The target was an HPr family phosphocarrier protein from Eubacteriales.

Target sequence: MVSKEFTINNELGLHMRPASLLSQMAAKYQSNITVKYNGKDFNCKSVMLLMTALIKKGSEIELVCDGPDEAEALEALSAFIDSGMGD

Starting nanobody, numbered sequentially along its chain: QVQLQESGGGLVQAGGSLRLSCAASGQTSNITIMGWFRQAPGKEREFVALIWIRSGRTYYADSVQGRFTISRDNAETTVYLQMNSLKPEDTAVYYCAALVRNPRNPDRYDDYWGQGTQVTVSS

The two are predicted to dock like this:
Amino acid sequence: MVSKEFTINNELGLHMRPASLLSQMAAKYQSNITVKYNGKDFNCKSVMLLMTALIKKGSEIELVCDGPDEAEALEALSAFIDSGMGD
Amino acid sequence: QVQLQESGGGLVQAGGSLRLSCAASGQTSNITIMGWFRQAPGKEREFVALIWIRSGRTYYADSVQGRFTISRDNAETTVYLQMNSLKPEDTAVYYCAALVRNPRNPDRYDDYWGQGTQVTVSS
């Protein structure tokens, strides 16, 4: 199990476009991928769950990857989050 | 398993109104949130509205705030989208979606989607 913390800088937060792209990328990996926010866990592979988390600009999240490809997943998803998730 | 069926789409003039319905069937007791999304030709799917089924809490995209209202029936298996003051920019395929908790693994949630219903707003 590996994890990393991020601050969400997207102006509209983790809205439909970044949520959709992040969940599609997460779905490529066999590992369980979780976004931890405000003491709650959100399945990173579910776009509706990410949208309903209401993760806004300035939010701090933890990305947790747990499985056979956890290191590759964390590296790829971290780079995508740092790039602004298509915004 | 949850199945979603949209209805109520059609052609309407700008300034007009339509009411969309989405009926959920199957194992509906684990639905936590339902909502509406839309996709215009050549554009990405965008969020429209959400409703938390048990609490009735709602959340709207800025582009529809004040014009659209999401609601639910008393049985909590059907949601509605009342669309008022329609604009040509509202033309899209409207999708119903449900967030469903897995009954065998309550930390797991899955998305379910309807097939979509066309809304066309003419000027």

None of these binders was made or assayed, and all structures and binding effects are predictions.

The first variant changed the binder's T to I at position 28, I to P at position 33 and D to E at position 111, and was predicted to be harmful. In the starting binder, I33 of CDR1 lay against target M48 and T52, while T28 had no steady contact. D111 of CDR3 hydrogen-bonded to target S46 and the backbone of V47 and M48. Glutamate keeps that charge but may reach too far, although the variant had no reliable pose to show it.

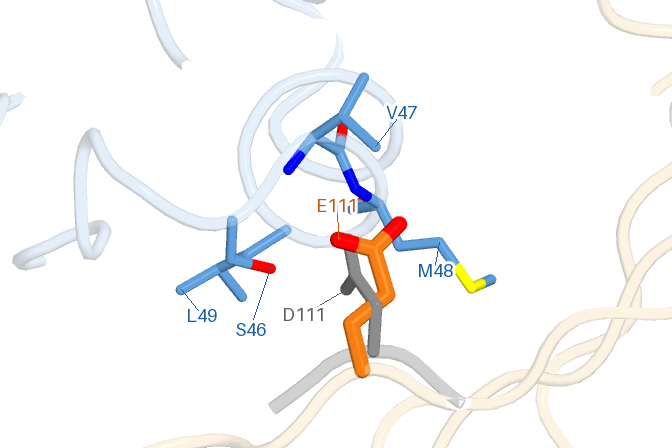
D to E at position 111, overlaid on the earlier pose, with the old side chain gray, the new one orange and target S46 to L49 blue. In every panel, a dashed line is a polar contact in that particular model; the text follows the consensus of the predictions, so the two can differ.

Replacing A with M at position 97, Y with F at position 109 and D with N at position 111 was predicted to be very harmful. Binder A97 had touched target M48, and Y109 target L49. The new contacts were uncertain, but methionine could crowd M48, and asparagine lacks the charge that suits aspartate to backbone NH groups.

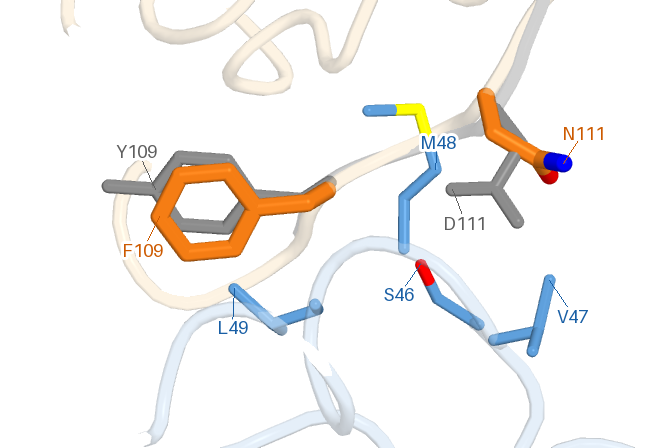
D to N at position 111 and Y to F at position 109, overlaid near target S46 to L49.

S to F at position 29, I to P at position 33 and D to E at position 111 were together predicted to be harmful, leaving no dependable pose. Binder S29 had made no steady contact, so suspicion fell on the two interface replacements shared with the first variant.

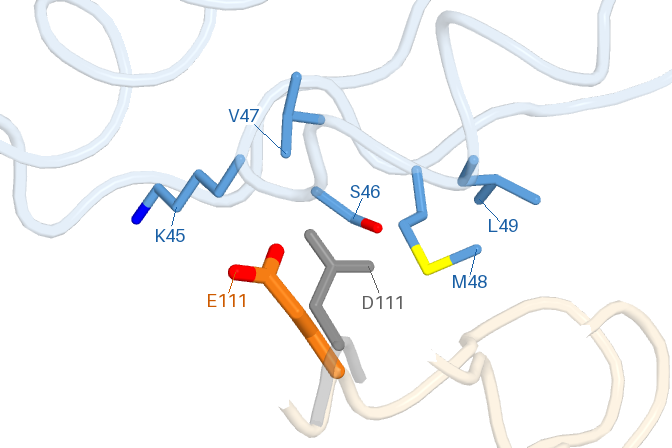
D to E at position 111, overlaid near target K45 to L49.

Pairing L to S at position 99 with D to V at position 111 was predicted to be harmful. Binder L99 had rested on the hydrophobic target residues M48 and L49. The variant's placement was unclear, but serine offers little nonpolar surface, and valine's side chain cannot hydrogen-bond.

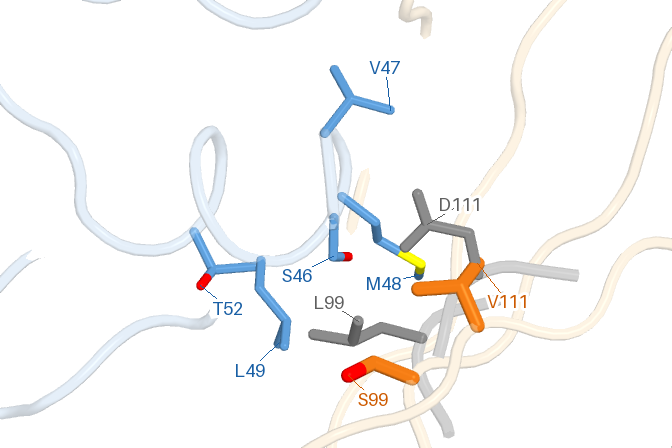
D to V at position 111 and L to S at position 99, with target S46 to L49 and T52.

In CDR2, R to G at position 57 and Y to T at position 59 were predicted to be harmful. Binder R57 had only grazed target L54, and Y59 had no steady partner. With no trustworthy new pose, the contacts did not explain the result.

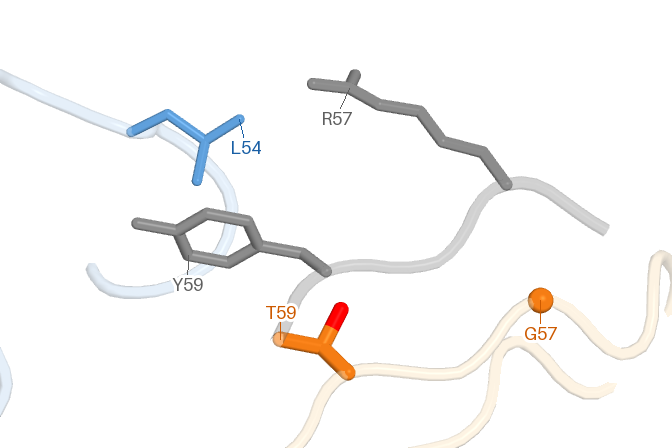
Y to T at position 59 and R to G at position 57, with target L54.

A variant with R to M at position 57, L to W at position 99 and R to A at position 108 was predicted to be harmful. It could not be placed reliably. Alanine removed the side chain that had hydrogen-bonded to target N32, and tryptophan may have been too bulky beside target M48 and L49.

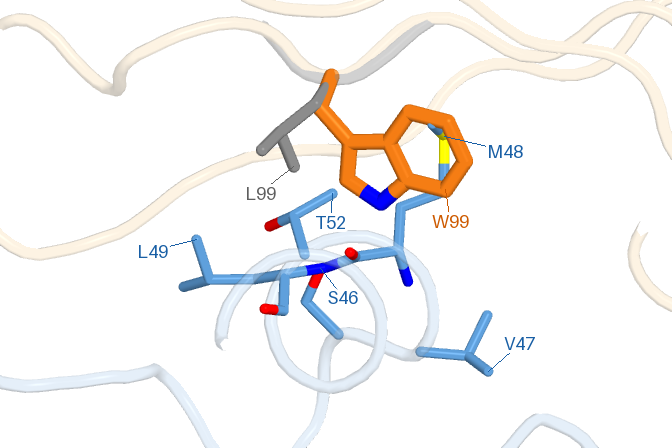
L to W at position 99, overlaid near target S46 to L49 and T52.

Combining L to W at position 99, R to N at position 108 and D to W at position 111 was predicted to be harmful. No clear pose emerged. Two large rings may have competed for room at target M48, and tryptophan could hardly reproduce the hydrogen bonds of binder D111.

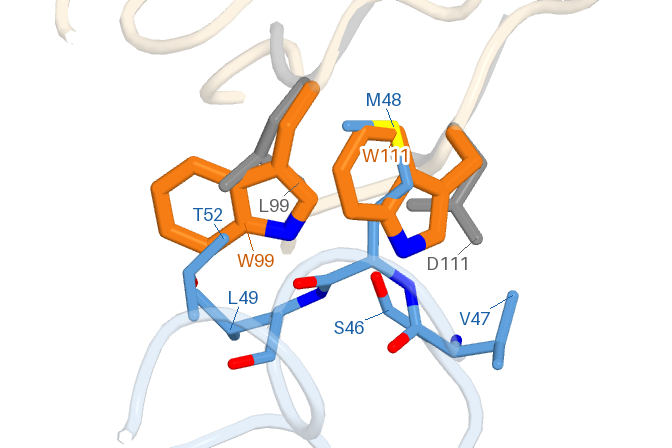
D to W at position 111 and L to W at position 99, overlaid near target S46 to L49 and T52.

I to L at position 53, S to G at position 55 and Y to F at position 109 were together predicted to be helpful. Binder positions 53 and 55 had no steady contact before or after. F109 kept tyrosine's backbone hydrogen bond to target N43 and its packing against L49, so the hydroxyl seemed dispensable. Elsewhere, binder L50 gained contact with target M51, and binder R108 with target N43. No single replacement could be credited, and all three entered the best design so far.

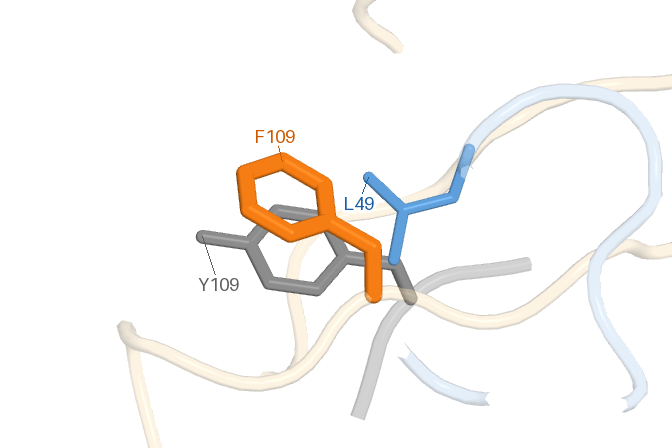
Y to F at position 109, with target L49.

On that background, W to F at position 52, F to Y at position 109 and D to E at position 111 were predicted to be strongly harmful. The variant shrank the ring that had met target T52, restored the hydroxyl at 109 and lengthened the acid bonded to target S46 and V47. Its own contacts were unresolved.

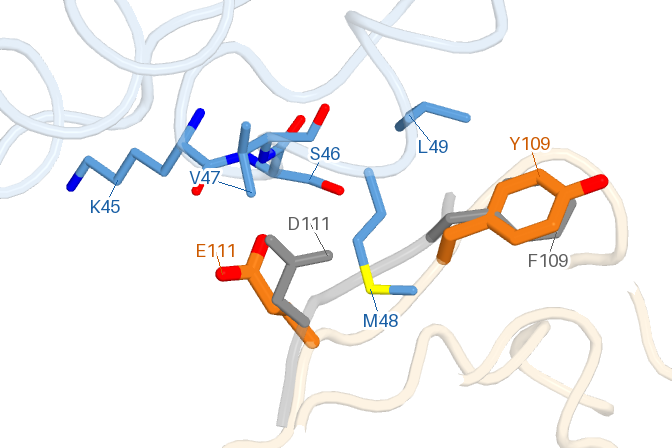
D to E at position 111 and F to Y at position 109, overlaid near target K45 to L49.

The pair L to V at position 99 and D to P at position 111 was predicted to be very harmful, with no settled pose. Valine may have fallen short of target M48 and L49, while proline constrains the loop and offers target S46 no carboxylate.

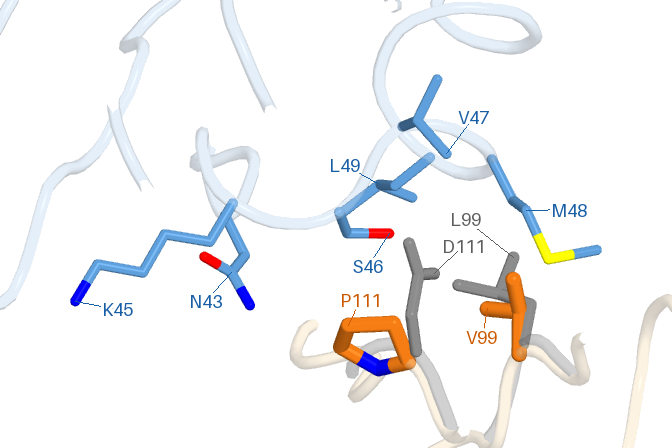
D to P at position 111 and L to V at position 99, overlaid near target N43 and K45 to L49.

Changing W to I at position 52 and D to E at position 111 was predicted to be severely harmful. The binding geometry was uncertain, but losing the ring against target T52 and displacing the acid at target S46 were both plausible causes.

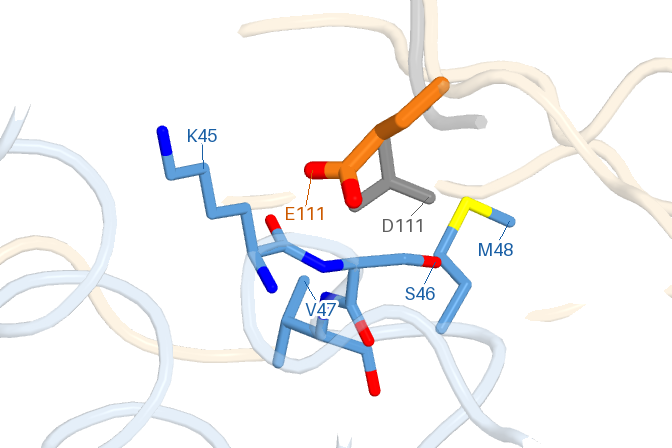
D to E at position 111, overlaid near target K45 to M48.

Next came I to L at position 33, A to S at position 98 and R to P at position 108, a set predicted to be harmful. Binder I33 had contacted target M48, which A98 only brushed, and binder R108 had leaned on target N43. Proline may have distorted CDR3, though no reliable pose supported this.

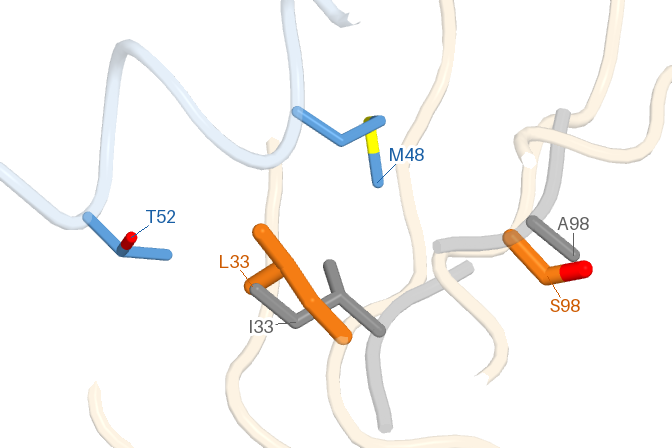
I to L at position 33 and A to S at position 98, with target M48 and T52.

Exchanging L to F at position 99 and F to L at position 109 was predicted to be very harmful. Both old side chains had touched target L49, and the new arrangement was unclear. A ring at binder position 99 may have fitted poorly, as suspected for tryptophan.

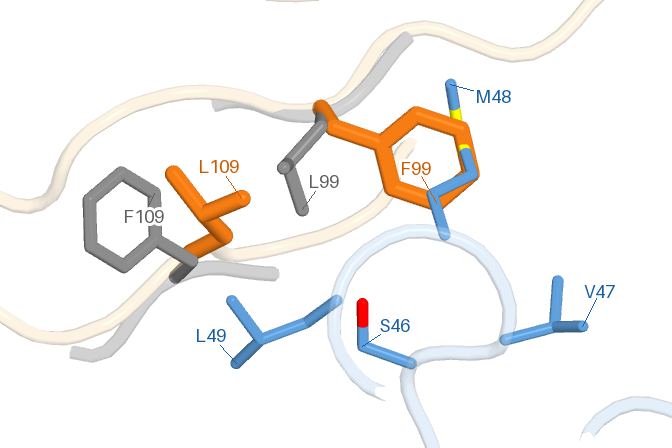
L to F at position 99 and F to L at position 109, overlaid near target S46 to L49.

Pairing I to H at position 33 with F to L at position 109 was predicted to be helpful. The pose shifted, and binder H33 met target L49, whereas isoleucine had met M48. L109 gave up phenylalanine's backbone hydrogen bond and packing, only skimming target N43 and S46.

In the framework, binder E44 gained packing and a hydrogen bond with target H15, plus a hydrogen bond to the backbone of M16. Binder F37, E44 and R45 lost contacts with target V47, L21 and S20, respectively. The new polar contacts may have outweighed these losses. Both replacements were carried forward, and their success suggested that F99 had been the preceding variant's problem, unless H33 compensated for L109.

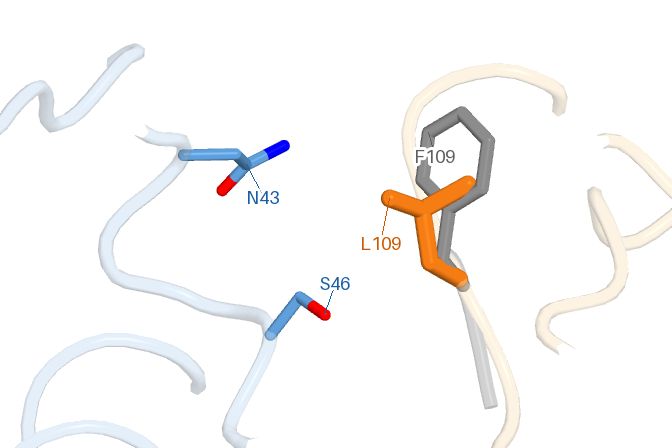
F to L at position 109, with target N43 and S46 and the old binder overlaid on the new pose.

L to I at position 99 and Y to R at position 112 were jointly predicted to be helpful. In the shifted pose, leucine had touched target S46 and L49; isoleucine covered M48 and L49, plausibly a better hydrophobic match. R112, like tyrosine, hardly reached target M48. Binder L109 gained packing against target N43, and binder D111 gained packing and a hydrogen bond with target S46. This variant became the best design so far.

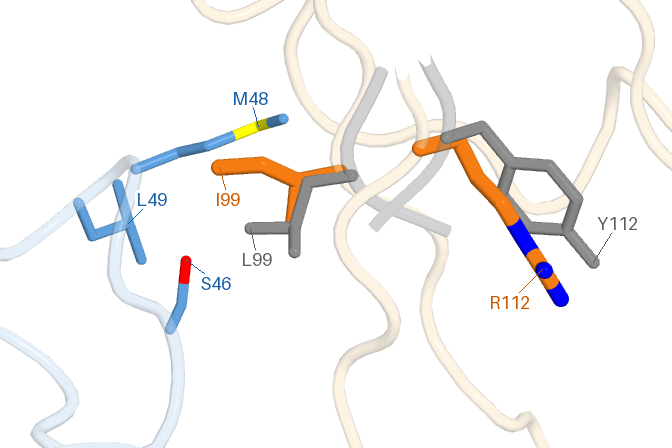
L to I at position 99 and Y to R at position 112, with target S46, M48 and L49.

From there, L to Y at position 109 with D to E at position 111 was predicted to be strongly harmful. Binder L109 had sat against target N43 and S46, next to the hydrogen bonds of D111. No firm pose was found, but enlarging both residues may have crowded this patch.

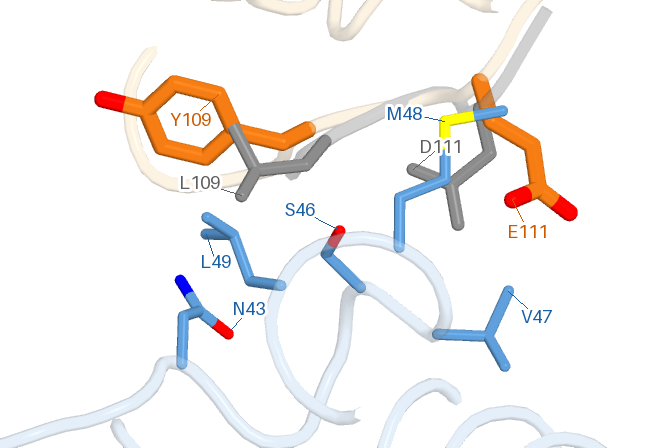
D to E at position 111 and L to Y at position 109, overlaid near target N43 and S46 to L49.

A variant carrying Y to L at position 59 and I to Y at position 99 was predicted to be very harmful. Binder L59 kept the contact with target T52. Y99 retained target M48 and L49, adding contact with S46 and a hydrogen bond to N43. However, binder H33 lost target L49, and binder F47 lost target M51 and L54. The larger ring may have won its contacts at the expense of packing elsewhere.

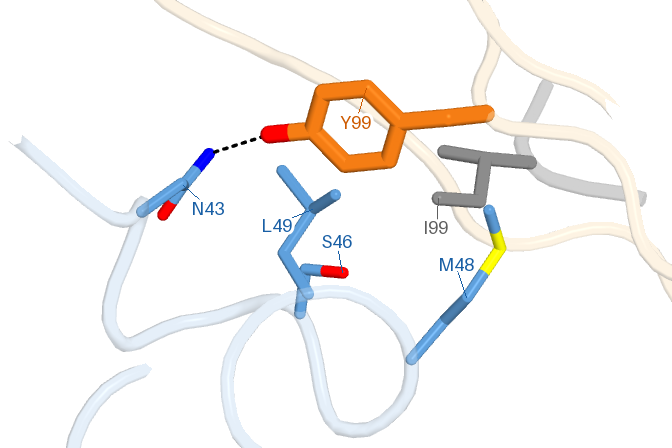
I to Y at position 99, with target N43, S46, M48 and L49.

Changing Y to N at position 59 and R to E at position 112 was predicted to be severely harmful, and left the pose uncertain. Asparagine offered less surface than the ring that had covered target T52. Binder R112's faint contact with target M48 said little about the charge reversal.

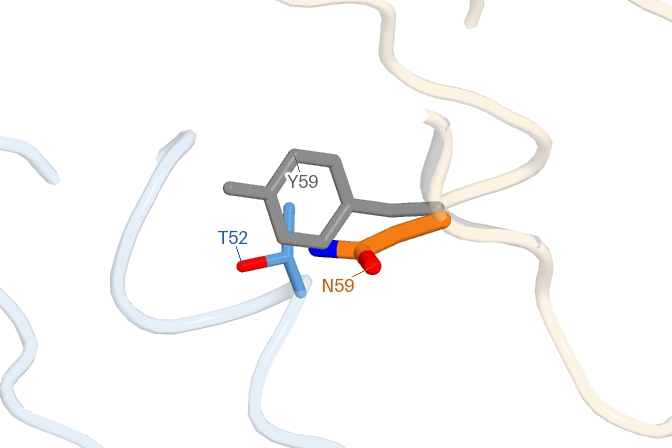
Y to N at position 59, overlaid near target T52.

Together, L to R at position 50 and Y to S at position 59 were predicted to be very harmful. Both old residues had packed against target T52; arginine still did, but serine scarcely reached it. Binder H33, F47 and W113 lost contact with target L49, M51 and M16, respectively, suggesting that the more polar pair loosened the wider hydrophobic interface.

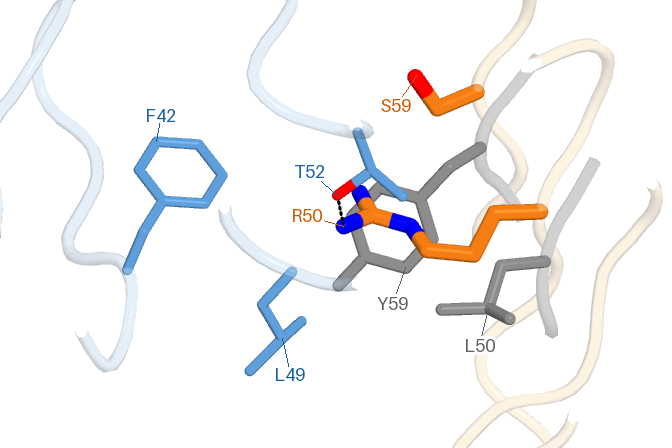
L to R at position 50 and Y to S at position 59, with target F42, L49 and T52.

The best design overall carried I to H at position 33, I to L at position 53, S to G at position 55, L to I at position 99, Y to L at position 109 and Y to R at position 112. It was predicted to be far better than the starting nanobody, with moderate confidence in its modelled interface.

Final sequence: QVQLQESGGGLVQAGGSLRLSCAASGQTSNITHMGWFRQAPGKEREFVALIWLRGGRTYYADSVQGRFTISRDNAETTVYLQMNSLKPEDTAVYYCAAIVRNPRNPDRLDDRWGQGTQVTVSS

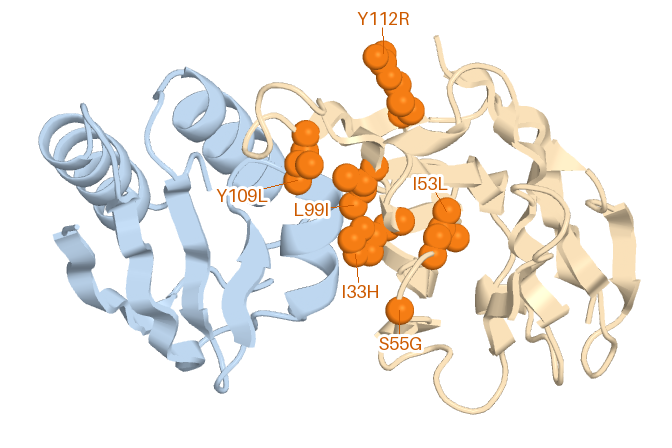
The final complex, with the target pale blue, the binder pale orange and side chains that differ from the start as orange spheres.

The predictions favored a binder that covered the target's helical M48, L49, M51 and T52 with largely nonpolar side chains. These were a small A97, a medium aliphatic I99 and L50, and the rings of F37, F47, Y59 and W113, with H33 against target L49. Polar anchors surrounded this patch: the short acid D111 at target S46 and the V47 and M48 backbone, E44 at target H15 and the M16 and R17 backbone, and D62 in a salt bridge with target K56. Leucine suited binder position 109 when accompanied by H33.

The predictions argued against replacing binder D111, even with glutamate or asparagine, against aromatic or smaller residues at position 99, and against shrinking W52 or Y59. Every such variant fared worse, though each carried other replacements, so these preferences remained inferences.